# Nanobody swaps against ribosomal protein uL23

This site on bacterial large ribosomal subunit protein uL23 poses a problem of mixed chemistry. Aromatic and aliphatic side chains lie among charged groups and loop backbone, so a binder has to cover greasy surface while leaving the polar groups around it satisfied. The binder here is a 113-residue nanobody (VHH).

Target sequence: MHVFQVLKRPIITEKSTLLQEQNKYVFEILPRANKTQVREAVERAFDVNVTNVNIVMNAGENRRLRNGRWLRTSATKKAIVTVASGQTIQLFEGA

Starting nanobody: QVQLQESGGGLVQPGGSLRLSCAASGTKSNIYILGWYRQAPGKERELVASISRKGNTEYAESVEGRFTISRDNVKNTLYLQMNSLKPEDTAMYYCRDFFSDSWGQGTQVTVSS

Predicted complex (target, then binder):
Amino acid sequence: MHVFQVLKRPIITEKSTLLQEQNKYVFEILPRANKTQVREAVERAFDVNVTNVNIVMNAGENRRLRNGRWLRTSATKKAIVTVASGQTIQLFEGA
Amino acid sequence: QVQLQESGGGLVQPGGSLRLSCAASGTKSNIYILGWYRQAPGKERELVASISRKGNTEYAESVEGRFTISRDNVKNTLYLQMNSLKPEDTAMYYCRDFFSDSWGQGTQVTVSS
């Protein structure tokens, strides 16, 4: 598996944006990705030192739609990546 | 969302060189990881090379030392310099933006004696 294929996409939400103040960045990752693969991918993609990786599995949820039907959302695997102090990952262009 | 357009393919003799280009457009956000894939007739599509926005690269073993991936972040353009081409490099070459999972339509490279 090529190093970068582990990272599906960065997760950019209000919660994940607040985590960036703590040098933490959230990515959706492949289901079979492990901490070592995530560390290497982030370090190589963004040229940073990773101090910690936490894997989070979110099970699908049942959600009631406005029309009364139920929707089952997909399970996702995420990684919360902590970067060494003094380093940052720019996930969007500055204004 | 992201739109990718390859160019630069063609017919070349063994040992020759080609330079592929891929122009990316249609997004306001950073394009972090770009790559070249290829698919020969009867084979699965394979990753040839990838490059991060910071310039870190990965190569397939079959092309390492012969191919060079590069990018211009100002123009949002991806390049693949292919040297010492072999008949085995004959394939349709595709540009991909990893995070949007966007693909170009491909450019044909044919290496024949």

Numbering runs sequentially along each chain and follows no antibody scheme. Every swap is in the nanobody, and each mutant is compared with the parent, the best design up to that point. All structures and binding effects are computed, and would need testing at the bench.

## F99→H

F99, in the nanobody's CDR3, rests against target L7, P10 and F46. With histidine there, predicted affinity decreases. The mutant has no reliable pose, but a smaller, more polar ring is plausibly a poor match for these nonpolar neighbors.

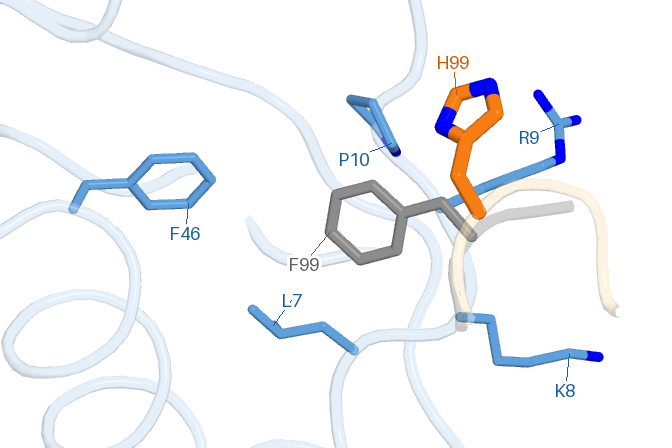
F99→H, overlaid on the parent's pose near target L7, P10 and F46, with the old side chain gray, the new one orange and target residues blue. These views use one predicted model apiece and draw its polar contacts as dashes; some don't hold up in repeat predictions, and the text doesn't count them.

## F99→M

Methionine replaces the same ring, which sits on target L7, P10 and F46. This mutant is predicted to bind worse, and its placement is uncertain. Methionine is nonpolar but flexible, so the patch may want a flat, rigid shape as well as hydrophobicity.

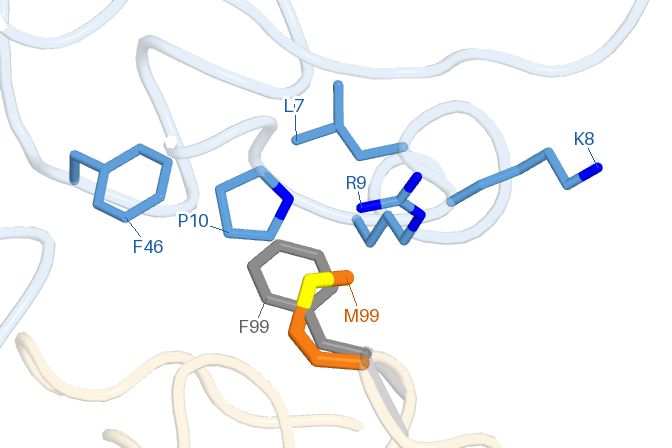
F99→M, overlaid on the parent's pose beside target L7, P10 and F46.

## N30→Y/E58→D

N30 in CDR1 only grazes target F92 and E93. E58 in CDR2 lies against target V3 and forms a salt bridge with target R44. The pair is expected to enhance affinity and becomes the parent.

Y30 spreads over target Q90, F92 and E93, and its backbone hydrogen-bonds to that of target L91. D58 gives up the salt bridge but contacts target H2 and V3, bonding to the V3 backbone. Nanobody N56 also gains a hydrogen bond to target D47. Broader coverage of the target's C-terminal loop is a plausible reason, though neither swap can be credited alone.

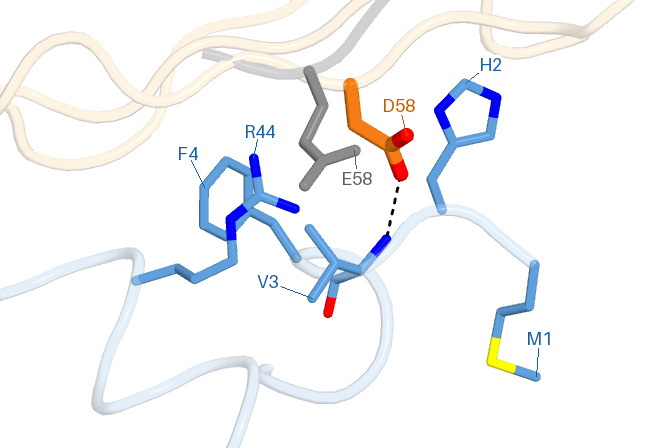
E58→D among target H2, V3, F4 and R44.

## K54→G

In this parent, K54 of CDR2 leans on target F46 and D47. The swap to glycine is predicted to be beneficial and is carried forward. G54 makes only faint contact with D47, so the contacts do not explain the gain. Glycine may let the CDR2 turn adopt a less strained shape.

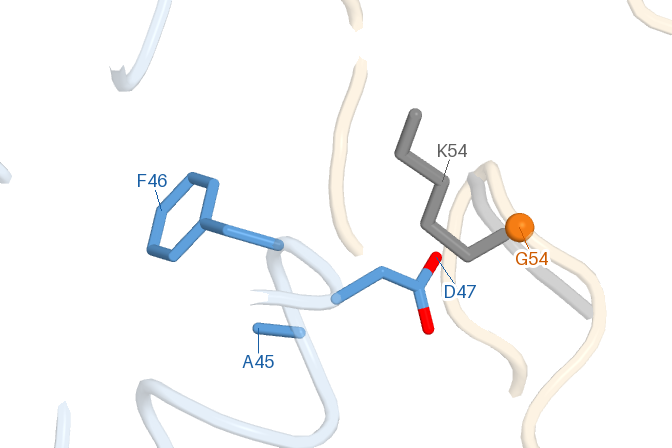
K54→G next to target A45, F46 and D47.

## Y32→L

Y32 in CDR1 contacts target F46, Q90 and L91 and hydrogen-bonds to the Q90 backbone. The leucine mutant is much less likely to bind, by the model, and has no dependable pose. Leucine lacks both the ring and the hydroxyl, which suggests that hydrophobic bulk alone is not enough here.

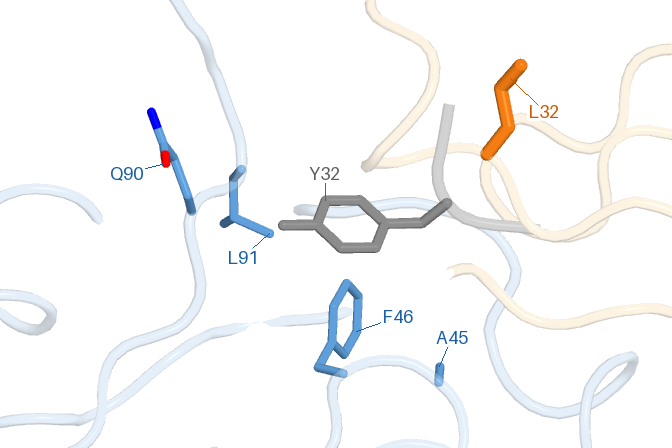
Y32→L with target A45, F46, Q90 and L91.

## I33→P

I33 in CDR1 sits against target F4 and A45. Proline brings a sharp decrease in predicted affinity and leaves the binding mode unresolved. It shortens the nonpolar side chain and removes a backbone NH, so it could both weaken packing and distort the loop next to nanobody Y32.

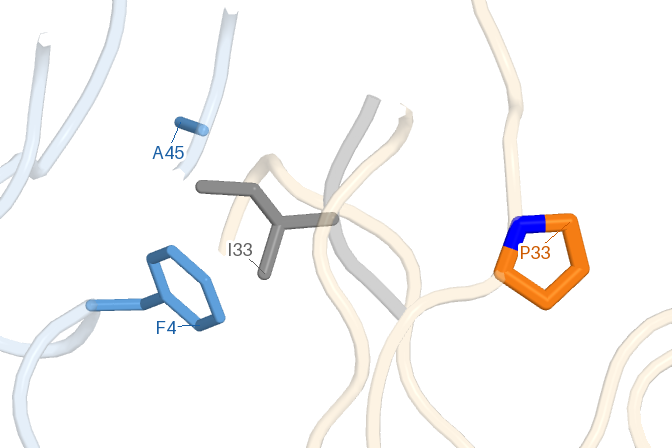
I33→P, overlaid on the parent's pose by target F4 and A45.

## Y30→F/T57→A

Nanobody Y30 covers target Q90 through E93 and pairs its backbone with that of L91. T57 in CDR2 uses its backbone to hydrogen-bond to target R44. Together the swaps are predicted to be neutral, and the parent keeps Y30 and T57.

F30 still lies on target Q90, F92 and E93, and both hydrogen bonds survive. The tyrosine hydroxyl and the threonine side chain therefore seem dispensable, as fits bonds made through the main chain.

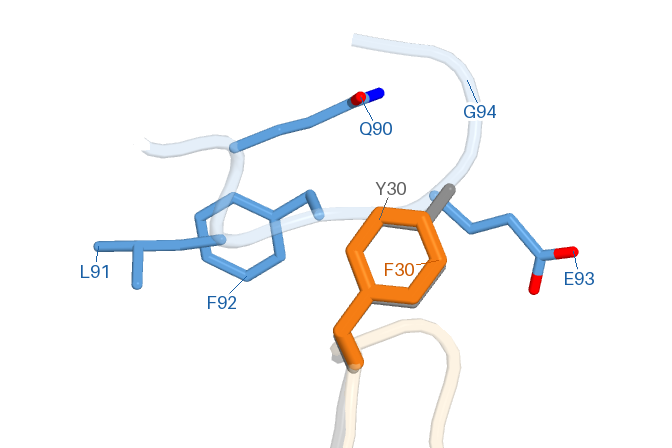
Y30→F along target Q90, L91, F92 and E93.

## Y32→A/S52→Q

Nanobody Y32 spans target F46, Q90 and L91. S52 in CDR2 nestles against target F4 and A45 and bonds to the R44 backbone. The double mutant is predicted to bind far worse, and it cannot be placed with confidence. Alanine strips away the ring while glutamine may crowd a snug position, and either could be responsible.

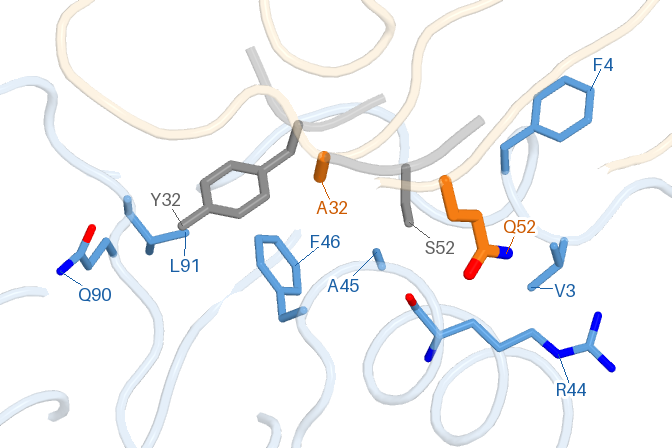
Y32→A/S52→Q with target F4, R44, A45, F46, Q90 and L91.

## I51→L

I51 in CDR2 hardly reaches target F4. Moving its branch point to make leucine is expected to reduce affinity greatly, and no trustworthy pose emerges. So slight a contact cannot account for this. Isoleucine may instead support the shape of CDR2 from within the nanobody.

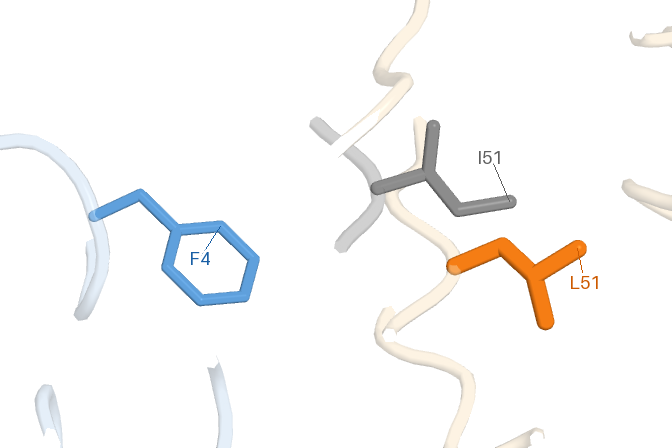
I51→L near target F4.

## S52→M/D58→I

Nanobody S52 touches target F4 and A45 and bonds to the R44 backbone, while D58 touches target H2 and bonds to the V3 backbone. Predicted affinity decreases steeply, with no clear pose. Both swaps put nonpolar bulk where a short side chain makes a hydrogen bond. That is a likely cost, but their shares cannot be separated.

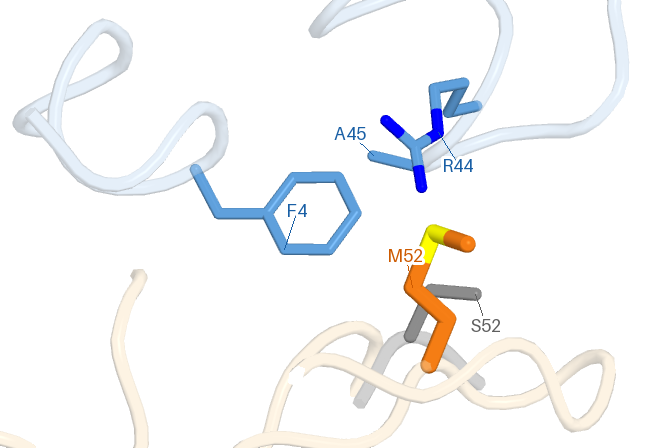
S52→M beside target F4, R44 and A45.

## Y30→D/S52→P

Nanobody Y30 lies along target Q90 to E93, and S52 meets target F4, A45 and the R44 backbone. The combination is predicted to be strongly deleterious, and its position on the target is uncertain. Aspartate trades the ring for a negative charge near target E93, while proline removes a hydroxyl and constrains CDR2. Either or both may be at fault.

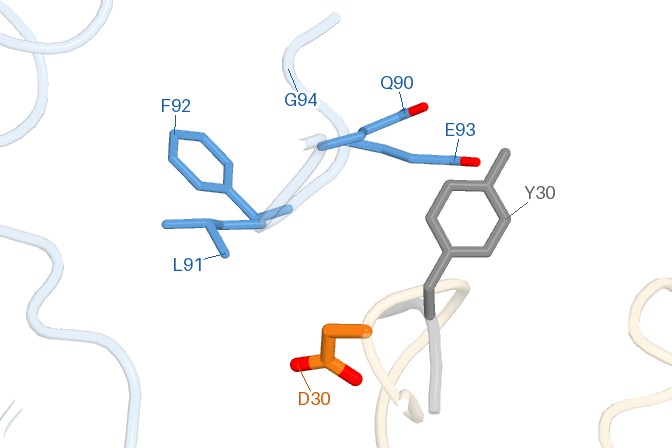
Y30→D along target Q90, L91, F92 and E93.

## F99→V

In the current parent, nanobody F99 contacts target L7, R9, P10 and F46. With valine, the design is predicted to bind much worse.

The pose shifts, and V99 lands on target L91. Nanobody Y32 picks up target I89, and N56 and D58 meet target F4. However, the CDR1 backbone bonds from K28 to target E93 and from Y30 to target L91 are lost, as is the contact of S29 with target F92. Valine appears too short to hold the original arrangement.

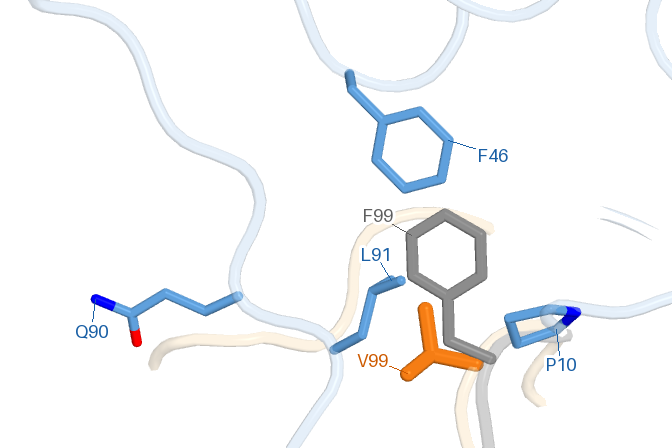
F99→V, with the parent laid onto the new pose, near target P10, F46, Q90 and L91.

## F99→L

Leucine now takes the place of the ring on target L7, R9, P10 and F46. The swap is expected to reduce affinity.

L99 retains target P10 and F46 but no longer reaches L7 or R9. Nanobody Y32 gains target I89, while the K28 and Y30 backbone bonds break and Y30 leaves target F92. Leucine seems to fill the site only in part, which may explain a milder loss than with valine.

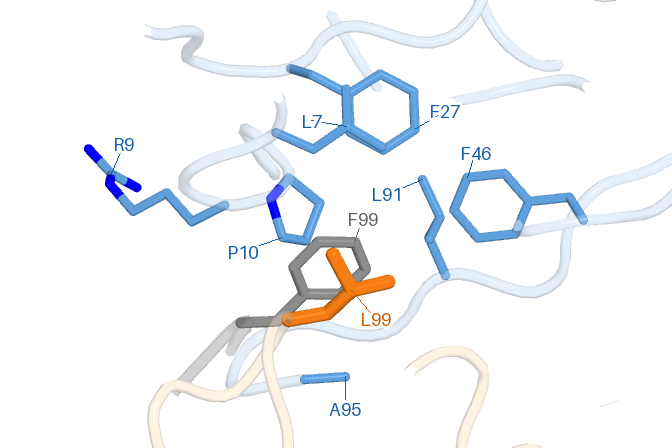
F99→L among target L7, R9, P10, F27, F46 and L91.

## F99→A

Alanine cuts the side chain that meets target L7, R9, P10 and F46 back to a methyl. By the model, this mutant is far less likely to bind.

The nanobody shifts, leaving A99 on target L91. Its F98 moves onto target L7 and R9, and its R96 bonds to the target K8 backbone, but the K28, S29 and Y30 interactions lost with valine are lost here too. At position 99 the smallest replacements fare worst, and the larger ones still fall short of phenylalanine. Both size and a nonpolar ring probably matter.

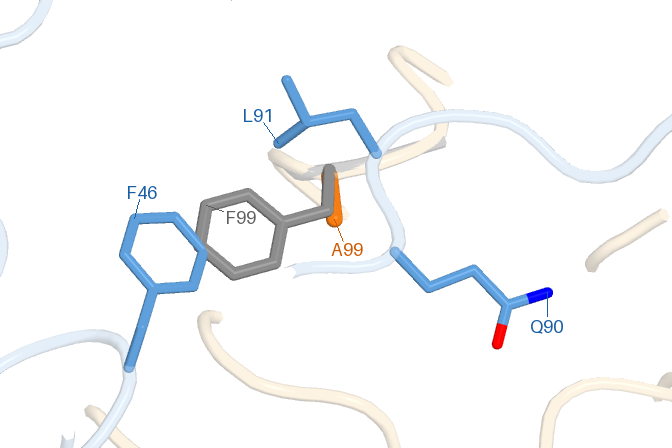
F99→A, with the parent laid onto the new pose, near target F46, Q90 and L91.

## N56→I/D58→N

N56 in CDR2 lies against target R44 and hydrogen-bonds to its backbone and to target D47. Nanobody D58 touches target H2 and bonds to the V3 backbone. A large drop in affinity is predicted, and the pose is left in doubt. Isoleucine cannot make the side-chain bonds of N56, and asparagine removes a negative charge near R44. This polar edge may need one or both features.

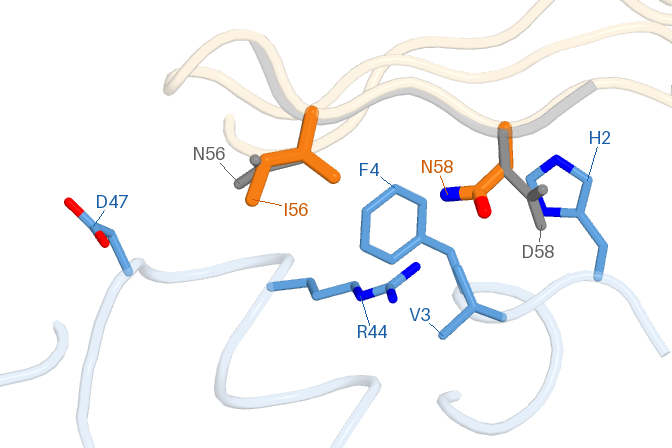
N56→I/D58→N around target H2, V3, R44 and D47.

## Y32→N

Asparagine replaces the nanobody tyrosine that contacts target F46, Q90 and L91 and bonds to the Q90 backbone. The mutant is predicted to bind worse.

N32 still touches target F46 and now bonds to the target L91 backbone, but the K28 and Y30 backbone bonds disappear. The penalty is smaller than for leucine, suggesting that a hydrogen bond to this loop is valuable and that tyrosine supplies it with better reach and packing.

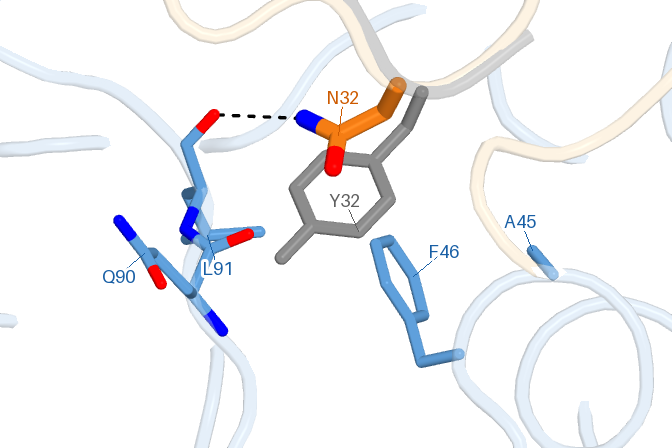
Y32→N with target A45, F46, Q90 and L91.

## S50→P

S50, at the start of CDR2, just brushes target F4. With proline, predicted affinity increases, and this mutant becomes the parent.

P50 sits against both target H2 and F4. Nanobody D58 gains a salt bridge with target R44, and N56 now bonds to the R44 side chain. In exchange, S52 and N56 release the R44 backbone, and N56 lets go of target D47. The compact ring probably fills space that serine leaves open, and the rearranged polar contacts may contribute.

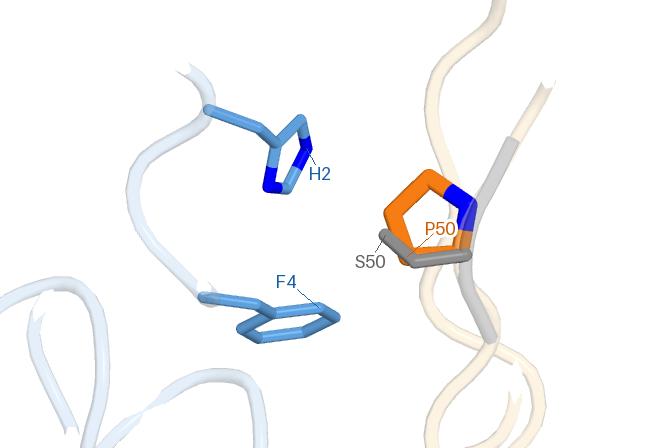
S50→P beside target H2 and F4.

## The resulting design

The best design carries N30→Y/S50→P/K54→G/E58→D. It is predicted to bind far better than the starting nanobody, and its modelled interface is confident.

Final nanobody: QVQLQESGGGLVQPGGSLRLSCAASGTKSYIYILGWYRQAPGKERELVAPISRGGNTDYAESVEGRFTISRDNVKNTLYLQMNSLKPEDTAMYYCRDFFSDSWGQGTQVTVSS

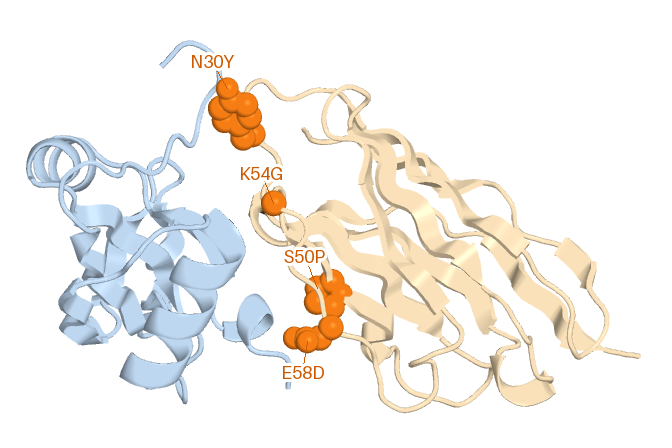
The final complex, with the target pale blue, the nanobody pale orange and the side chains that differ from the start as orange spheres.

## What uL23 wants from a binder

The predictions favor aromatic side chains on either side of target F46. Nanobody F99 covers target L7, R9, P10 and F46, and every replacement tried is predicted to be deleterious. Y32 links target F46 to Q90 and L91, and appears to need both its ring and its hydrogen bond. At nanobody position 30, tyrosine or phenylalanine suits the target's C-terminal loop, where the backbones of K28 and Y30 pair with target E93 and L91.

Around target F4, the model favors close nonpolar packing from nanobody I33, P50 and F98, with the small S52 alongside. Near target R44 it favors short polar side chains, N56 and D58, although the evidence for positions 52, 56 and 58 comes only from paired swaps. Glycine is preferred to lysine at nanobody position 54, and position 57 seems to contribute mainly its backbone. In the framework, nanobody Y37 bonds to target Q5 and L47 touches target H2, but neither is varied here.

The predictions argue against shrinking nanobody F99 or Y32, replacing I51 with leucine and, less certainly, adding bulk at 52 or nonpolar side chains at 56 and 58. Proline depends on its setting: it is predicted to help at position 50 and to be very costly at 33.